# Fitting an antibody to a BLUF domain-containing protein

The site on this alphaproteobacterial BLUF domain-containing protein mixed arginine-rich helices with a loop bearing aspartates. Covering charged groups strips away their water, so a binder had to repay that cost.

Target sequence: MLFRIIYSSRITRFLSRQELQELCHRASERNRRDNITGLFLCDGVRFLQAIEGEREVVEALMHRIGRDDRHTNISYAYRGFVTDREFPDWSMQEPFGPGDDPTIFVQKVGIDVQNVSNPHLQAQFIGFARLAASSKSRI

Starting antibody Fv: VH: QITLKESGPTLVKPTQTLTLTCTFSGFSLSTPGVSVSWIRQPPGKALEWLASIFSFDYNTNNPSLKSRLTVTKDTSKNQVVLTMTNMDPVDTATYYCARTRYSGSENLGLDIWGQGTLVTVSS VL: DIQMTQSPSSLSTSVGDRVTITCRASQDVYDDLAWYQQKPGKAPKLLIYAADNLQSGVASRFSGSGSGTDFTFTISSLQPEDVATYFCQQLETRPLTFGQGTKLEIK

Folding the sequences together gives this model.
């Protein structure tokens, strides 16, 4: 039996591109070693993440996530046992910058979830990406 | 100024339930990256972590104490409450509450401690 | 549970000497390790967090080093007020275990 947590949260302060890249690198290395798969999205205002793996490992990771002062107001969309993984690895999509096309963010997330069989999970991640893209309309 | 203070009974009989309250000031549990922990120290022995409680709610207790241990909070009163059932003489210890801060995911340790309260479990 | 083994269990040395205390974890705790000082009848005081970061307000003669499973705590020049028991604690995995302590005395 596998365990999955899906949460959203509000970012507490500006996170630079370097800070996000460092977070991604450290998370990727630890999650690969711990056999955690999932998807982590950041739009500069909120986080949305799915993590899946062995229950004790996922719970320990969620404890580290929950204590992190870079975000607050954690809300669980899912927390429970599952039979199968929905993600082949753990990956992250960071927010797009001022010169970036926001529709690329939606496209990347769409690729990340294209093989997700759970329609609620897929819709939640695509919805997050679409909202992020529309809220940051280009000047 | 940040302070924490433990309060509750100092003498408990075996099998009784211990309830201790940690009252703190100068910070809030609603602050991101803050927790309050309970730690005990039997006379002349090592410190033992009992539980940590955060603004979020996720598995915070020492597994070795199983169902004996409950920790609750009242953020509006700046209080954390430890409840420990079926007390035994081996549970005789000084009980501390202490604050932890986090910077990002980095644990900054138990940076502020209460003065502790000795709880004796004796028939 | 991660076992934290301190060495030595007690130490007696002279004012001005360099003091070294070690802490070994039974599993990788990365840099999630803290050092505390406890004087008789008092609560512990945090000295070092994240293996090598000096807590604010702590004298610069205290330092920590190490990562993974092997950690070292150093007092560069022992002062009379440093007579205490010193503990390490791992903060990686619950239960958040402490070492058994090292009692430091002056000759």
């Amino acid at each position: 039996m596998l365990f999955r947590i899906i949460y959203s949260s509000r970012i507490t302060r500006f996170l630079s591109r370097q800070e996000l890249q460092e977070l991604c690198h450290r998370a990727s290395e630890r999650n690969r070693r711990d056999n955690i798969t999932g998807l982590f999205l950041c739009d500069g205002v909120r986080f949305l993440q799915a993590i899946e793996g062995e229950r004790e490992v996922v719970e320990a990771l969620m404890h580290r996530i929950g204590r992190d002062d870079r975000h607050t107001n954690i809300s669980y969309a899912y927390r429970g046992f599952v039979t199968d993984r929905e993600f082949p690895d753990w990956s992250m999509q960071e927010p797009f910058g001022p010169g970036d096309d926001p529709t690329i963010f939606v496209q990347k997330v769409g690729i990340d979830v294209q093989n997700v069989s759970n329609p609620h999970l897929q819709a939640q991640f695509i919805g997050f990406a679409r909202l992020a893209a529309s809220s940051k309309s280009r000047i | 100024q940040i302070t924490l203070k433990e309060s509750g009974p100092t003498l408990v009989k075996p099998t009784q339930t211990l309830t201790l309250t940690c009252t703190f000031s100068g910070f809030s549990l609603s602050t991101p990256g803050v927790s309050v922990s309970w730690i005990r120290q039997p006379p002349g022995k090592a410190l033992e972590w009992l539980a940590s409680i955060f603004s979020f709610d996720y598995n915070t207790n020492n597994p070795s104490l199983k169902s004996r241990l409950t920790v609750t909070k009242d953020t509006s009163k700046n209080q954390v409450v430890l409840t420990m059932t079926n007390m035994d003489p081996v549970d005789t210890a000084t009980y501390y509450c202490a604050r932890t801060r986090y910077s990002g995911s980095e644990n900054l340790g138990l940076d502020i401690w209460g003065q502790g309260t000795l709880v004796t479990v004796s028939s | 549970d991660i076992q934290m083994t301190q060495s030595p269990s007690s130490l007696s040395t002279s004012v001005g000497d360099r003091v070294t205390i070690t802490c070994r974890a039974s599993q990788d705790v990365y840099d999630d390790l803290a050092w505390y000082q406890q004087k008789p009848g008092k609560a512990p005081k945090l000295l070092i967090y994240a293996a090598d970061n000096l807590q604010s307000g702590v004298a610069s003669r205290f330092s920590g080093s190490g990562s993974g499973t092997d950690f070292t705590f150093t007092i560069s020049s022992l002062q009379p007020e440093d007579v205490a028991t010193y503990f390490c604690q791992q903060l990686e995995t619950r239960p958040l275990t402490f070492g058994q302590g090292t009692k430091l005395e002056i000759k």

Every structure and binding outcome here came from prediction, not measurement. HC and LC denote the binder's heavy and light chains, each numbered sequentially. The baseline was the best design so far, and each round began from it.

## Round 1: HC F to V at position 56, Y to W at 58, Y to L at 102

HC F56 had rested on target G66, HC Y58 on target E59 and R79, and HC Y102 on target R67. Predicted binding was far weaker. No reliable pose emerged to show which substitution mattered.

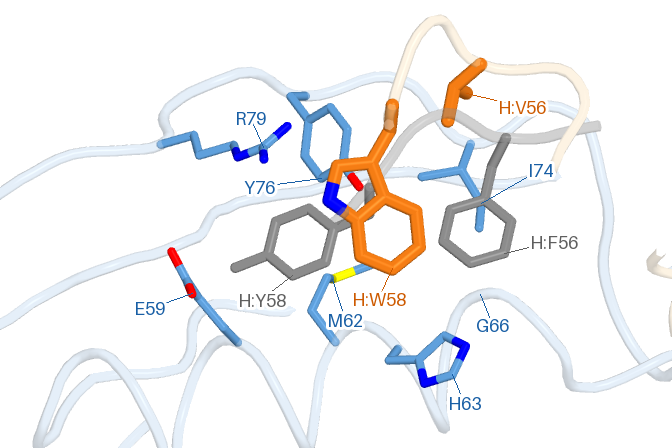
HC Y to W at 58 and F to V at 56 are overlaid on the earlier pose near target E59 and G66 (old side chains gray, new orange, target blue). In every panel, a dashed line is a polar contact in that particular model; the text goes by what most predictions agree on, which may be fewer bonds.

## Round 2: HC F to L at position 54, Y to F at 58; LC E to Y at 92

HC F54 had lain against target H63 and R67, and HC Y58 against target E59 and R79; LC E92 had no steady partner. The variant scored far below the baseline and could not be placed confidently.

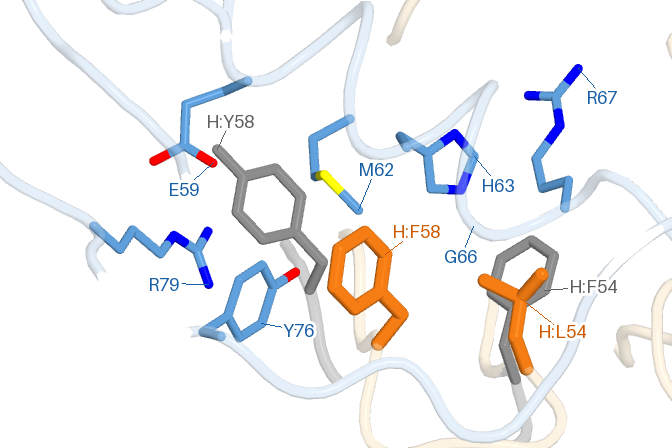
HC Y to F at 58 and F to L at 54 appear with target E59, H63 and R67.

## Round 3: LC R to E at position 94

This CDR-L3 arginine had made no lasting contact. The modelled interaction got stronger, and the mutation was kept. LC E94 only grazed target H63, while HC F56 gained packing against target R67. Reversing the charge probably suited the surrounding arginines.

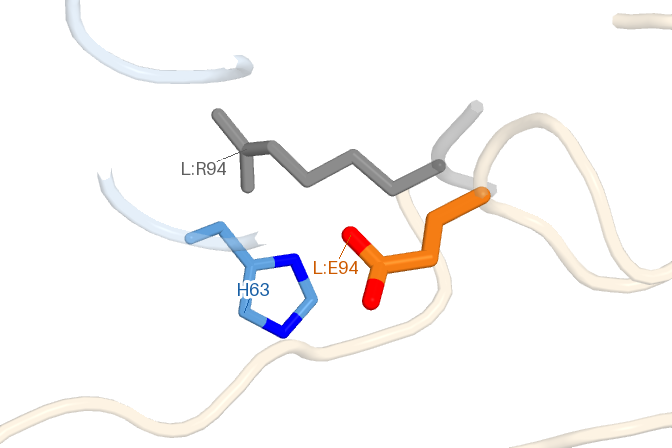
LC R to E at 94 appears with target H63.

## Round 4: HC S to A at position 35, F to G at 56; LC V to I at 29, E to R at 94

HC F56 had covered target G66 and R67, and LC E94 had brushed target H63; the other two lacked steady contacts. Predicted binding fell sharply, with no dependable pose. Removing the ring and restoring the positive charge may both have hurt.

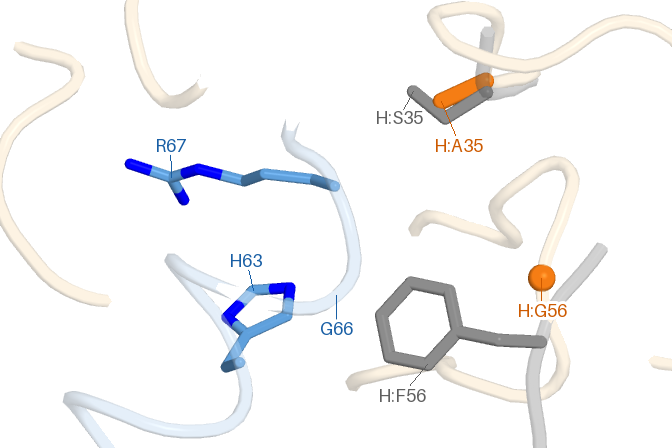
HC F to G at 56 and S to A at 35 are overlaid on the earlier pose with target G66 and R67.

## Round 5: HC P to R at position 32, G to R at 33, F to T at 54, F to Q at 56

HC P32 had sat against target T12, D69 and T72, and HC G33 had skimmed target R67 and D69. The phenylalanines had covered target H63, G66 and R67. This design was expected to be a much weaker binder. Its pose was uncertain, but lost packing and added positive charge were plausible causes.

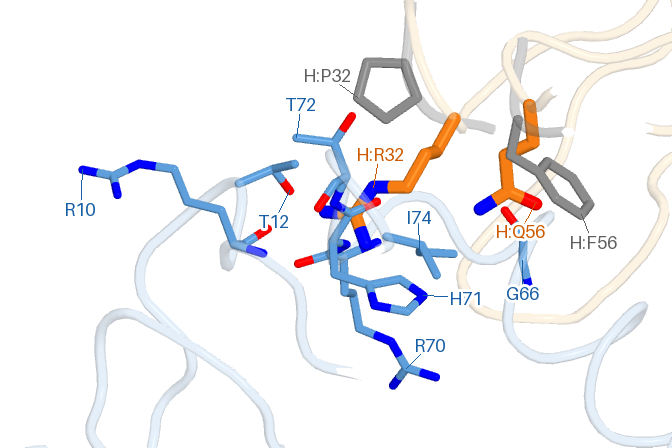
HC P to R at 32 and F to Q at 56 are overlaid on the earlier pose near target T12, G66 and T72.

## Round 6: LC E to K at position 94

The glutamate had lightly touched target H63. Lysine scored below it. LC K94 found no steady partner, and HC F56 lost its packing against target R67. With both lysine and arginine trailing glutamate, charge was the likely explanation.

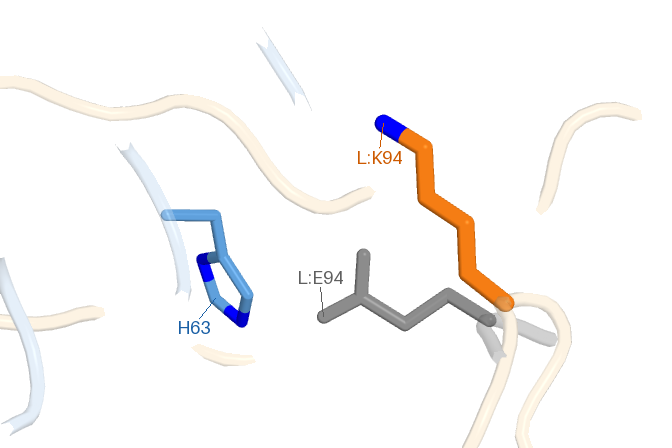
LC E to K at 94 appears with target H63.

## Round 7: HC F to T at position 56, Y to E at 102, G to N at 104; LC E to W at 92

Both HC rings had contacted target R67, the HC G104 backbone had hydrogen-bonded to target D69, and LC E92 had formed a salt bridge with target R30. The modelled interaction got far weaker. Without a trustworthy pose, the cause stayed unresolved.

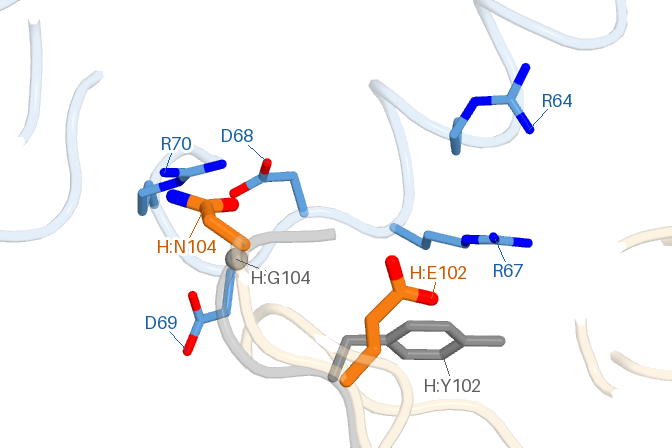
HC G to N at 104 and Y to E at 102 are overlaid on the earlier pose near target R67 and D69.

## Round 8: HC G to N at position 33, S to K at 103, G to K at 104

All three had bordered target D69, with HC G104 supplying hydrogen bonds. The variant scored far below the baseline and had no reliable pose. Nearby target arginines may have repelled the lysines.

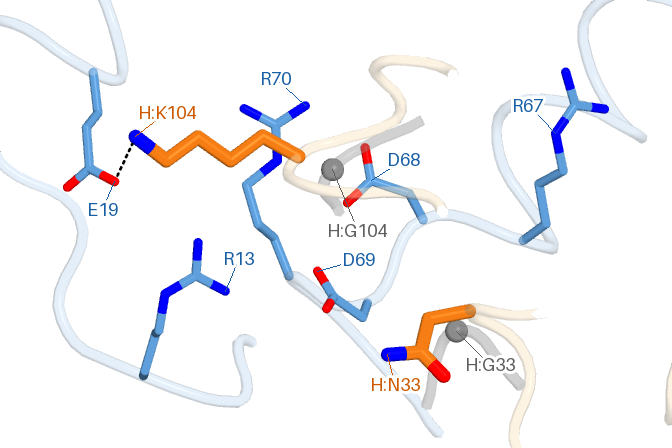
HC G to K at 104 and G to N at 33 appear with target D69 and R70.

## Round 9: HC F to R at position 56, S to D at 103 and 105

HC F56 had covered target G66 and R67, HC S103 had grazed target D69, and HC S105 had hydrogen-bonded to target D68. Predicted binding was much weaker.

In a shifted pose, HC R56 hydrogen-bonded to the target backbone, HC D103 had no steady partner, and HC D105 formed salt bridges with target R64 and R70. However, HC D105 also approached the like-charged target D68, and HC P32 lost its packing. Those costs perhaps outweighed the new bonds.

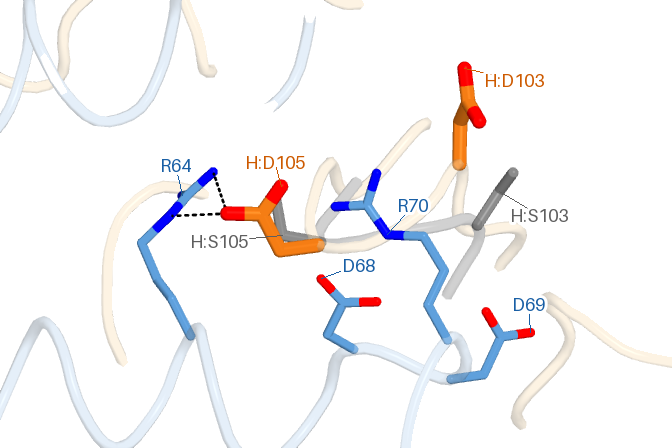
HC S to D at 103 and 105 appear with target R64, D68 and R70.

## Round 10: HC T to L at position 60, E to D at 106; LC L to D at 91

HC T60 had brushed target H63, and LC L91 target R67; HC E106 had no steady contact. The modelled interaction got stronger, and all three mutations entered the baseline.

LC D91 formed a salt bridge with target R67 and hydrogen-bonded to target H63, which HC L60 only grazed. HC D106 paired with target R26 and R64, while HC F56 moved onto target T72, N73 and I74. Charge pairing probably helped, though no mutation was tested alone.

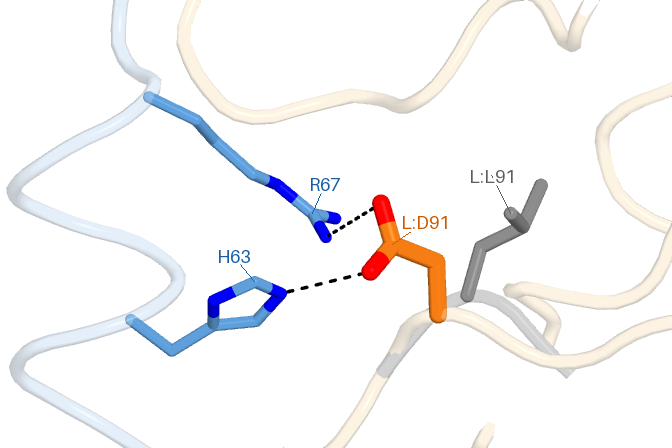
LC L to D at 91 appears with target H63 and R67, the old binder overlaid on the new pose.

## Round 11: HC F to E at position 56, N to D at 107; LC D to N at 91, E to T at 92

HC F56 had lain along target T72 to I74, and HC N107 had skimmed target R67. LC D91 had paired with target R67, and LC E92 with target R30 and R64. The design scored below the baseline.

HC E56 hydrogen-bonded to target T72 and N73, and HC D107 remained peripheral. Both neutral LC replacements lost their salt bridges, suggesting that placement of the acids mattered beyond net charge.

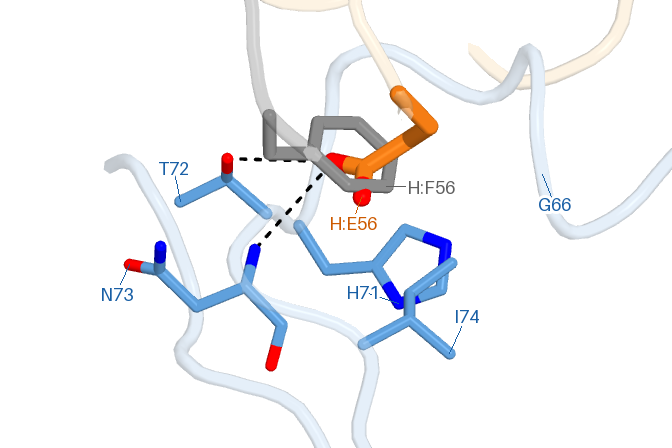
HC F to E at 56 appears with target T72, N73 and I74.

## Round 12: HC P to M at position 32, Y to H at 58, G to D at 104; LC D to Q at 91

HC P32 had contacted target T12 and D69, HC Y58 target G66, HC G104 target D69, and LC D91 target H63 and R67. A far weaker binder was predicted, with no convincing pose. Removing the LC acid may have contributed.

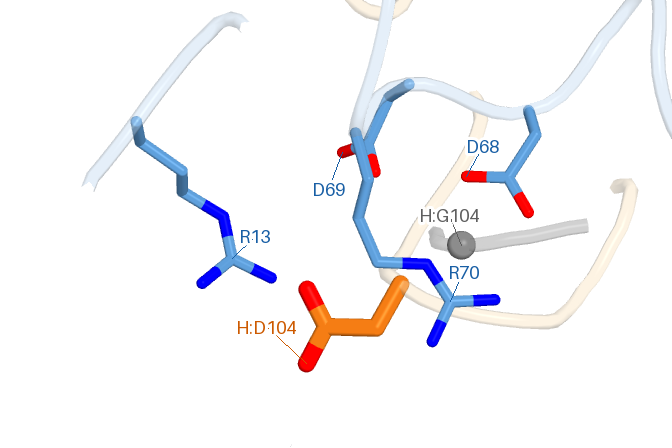
HC G to D at 104 is overlaid on the earlier pose near target D68, D69 and R70.

## Round 13: HC S to H at position 55, Y to H at 58, G to A at 104

These residues had met target T72 (faintly), G66 and D69, respectively. The modelled interaction got much weaker. HC H55 hydrogen-bonded to target T72, and the other two kept their partners, while HC F56 slid from target T72 and N73 onto G66. These contacts did not explain so large a drop.

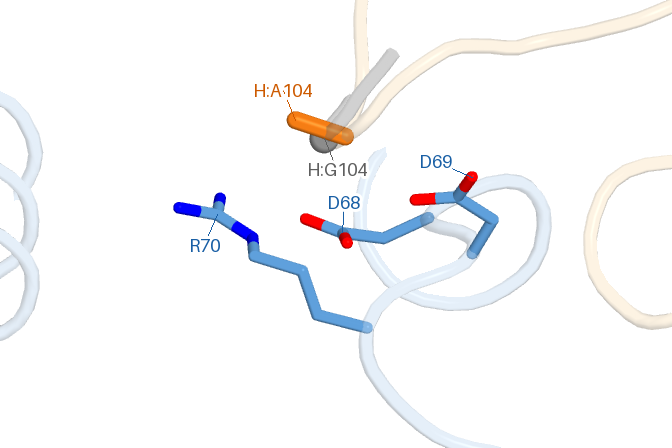
HC G to A at 104 appears with target D69 and R70.

## Round 14: HC G to R at position 104

This CDR-H3 glycine had bonded to target D69 through its backbone. Predicted binding was weaker. HC R104 kept those bonds but approached target R13, R26 and R70, suggesting repulsion. Neutral and acidic replacements had also fared poorly, albeit alongside other mutations, so glycine's smallness or flexibility may have mattered too.

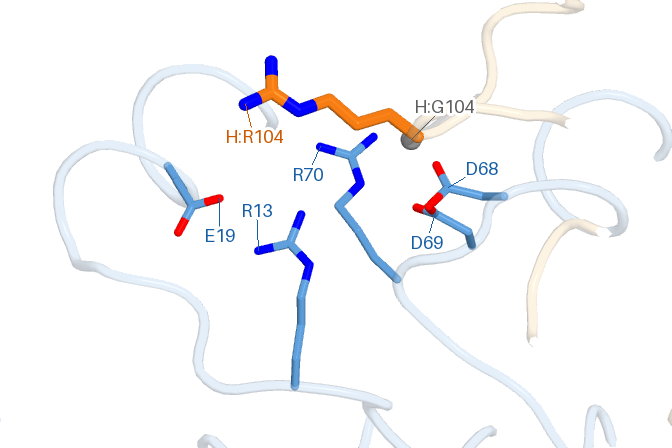
HC G to R at 104 appears with target R13, D69 and R70.

## Round 15: HC S to G at position 35, Y to H at 58; LC E to Y at 92, L to P at 96

HC Y58 had rested on target G66, LC E92 had paired with target R30 and R64, and LC L96 had brushed target H63. HC S35 had no steady partner. The variant scored above the baseline and replaced it.

The pose shifted. HC H58 nestled among target E59, M62, H63 and Y76, hydrogen-bonding to all but the methionine. LC Y92 lay against target R30, while HC G35 and LC P96 made no steady contact. Histidine's compact polar ring seemed to suit this niche, but it had also appeared in rounds 12 and 13, so any benefit probably depended on the accompanying mutations.

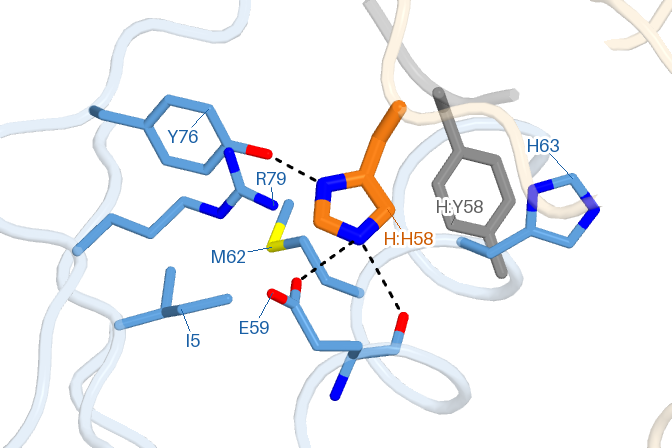
HC Y to H at 58 appears with target E59, M62, H63 and Y76, the old binder overlaid on the new pose.

## Round 16: HC N to Y at position 59, L to Y at 60, Y to F at 102

HC N59 had grazed target H63, HC L60 had covered target A60 and H63, and HC Y102 had hydrogen-bonded to target R67. This design was expected to be a weaker binder.

HC Y59 lacked a steady partner, HC Y60 bonded to target H63 and R67, and HC F102 kept its packing but lost the hydrogen bond. The pose shifted, costing HC F54 and F56 some packing, possibly because of the added bulk.

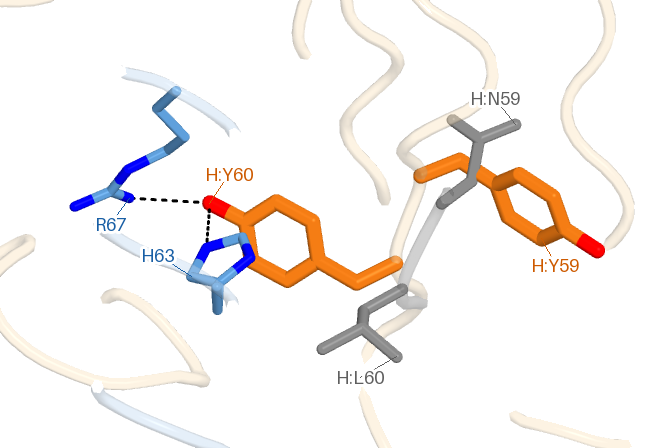
HC L to Y at 60 and N to Y at 59 appear with target H63 and R67, the old binder overlaid on the new pose.

## What the predictions favored

The best design came from round 15, retained the mutations of rounds 3 and 10, and scored far above the start with a confidently modelled interface.

Final sequence: VH: QITLKESGPTLVKPTQTLTLTCTFSGFSLSTPGVGVSWIRQPPGKALEWLASIFSFDHNLNNPSLKSRLTVTKDTSKNQVVLTMTNMDPVDTATYYCARTRYSGSDNLGLDIWGQGTLVTVSS VL: DIQMTQSPSSLSTSVGDRVTITCRASQDVYDDLAWYQQKPGKAPKLLIYAADNLQSGVASRFSGSGSGTDFTFTISSLQPEDVATYFCQQDYTEPPTFGQGTKLEIK

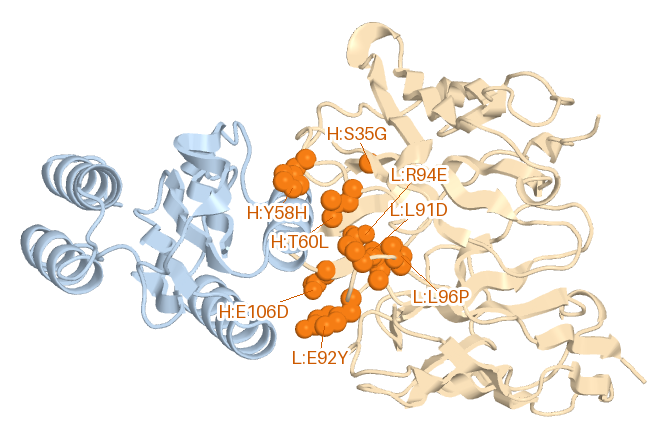
The final complex shows the target in pale blue, the binder in pale orange and mutated side chains as orange spheres.

The predictions favored acids placed against target arginines: LC D91 and E94 at target R67, and HC D106 at target R26. They also favored aromatic rings at HC 54, 56 and 102, covering target M62, H63, G66 and R67. In the final pose, HC H58 supplied hydrogen bonds, HC L60 and LC Y92 added packing, and compact HC P32 and G104 met target D69.

They disfavored positive charge at LC 94 or HC 104 and, on the evidence of combined mutations only, replacing HC F56 or neutralizing LC D91.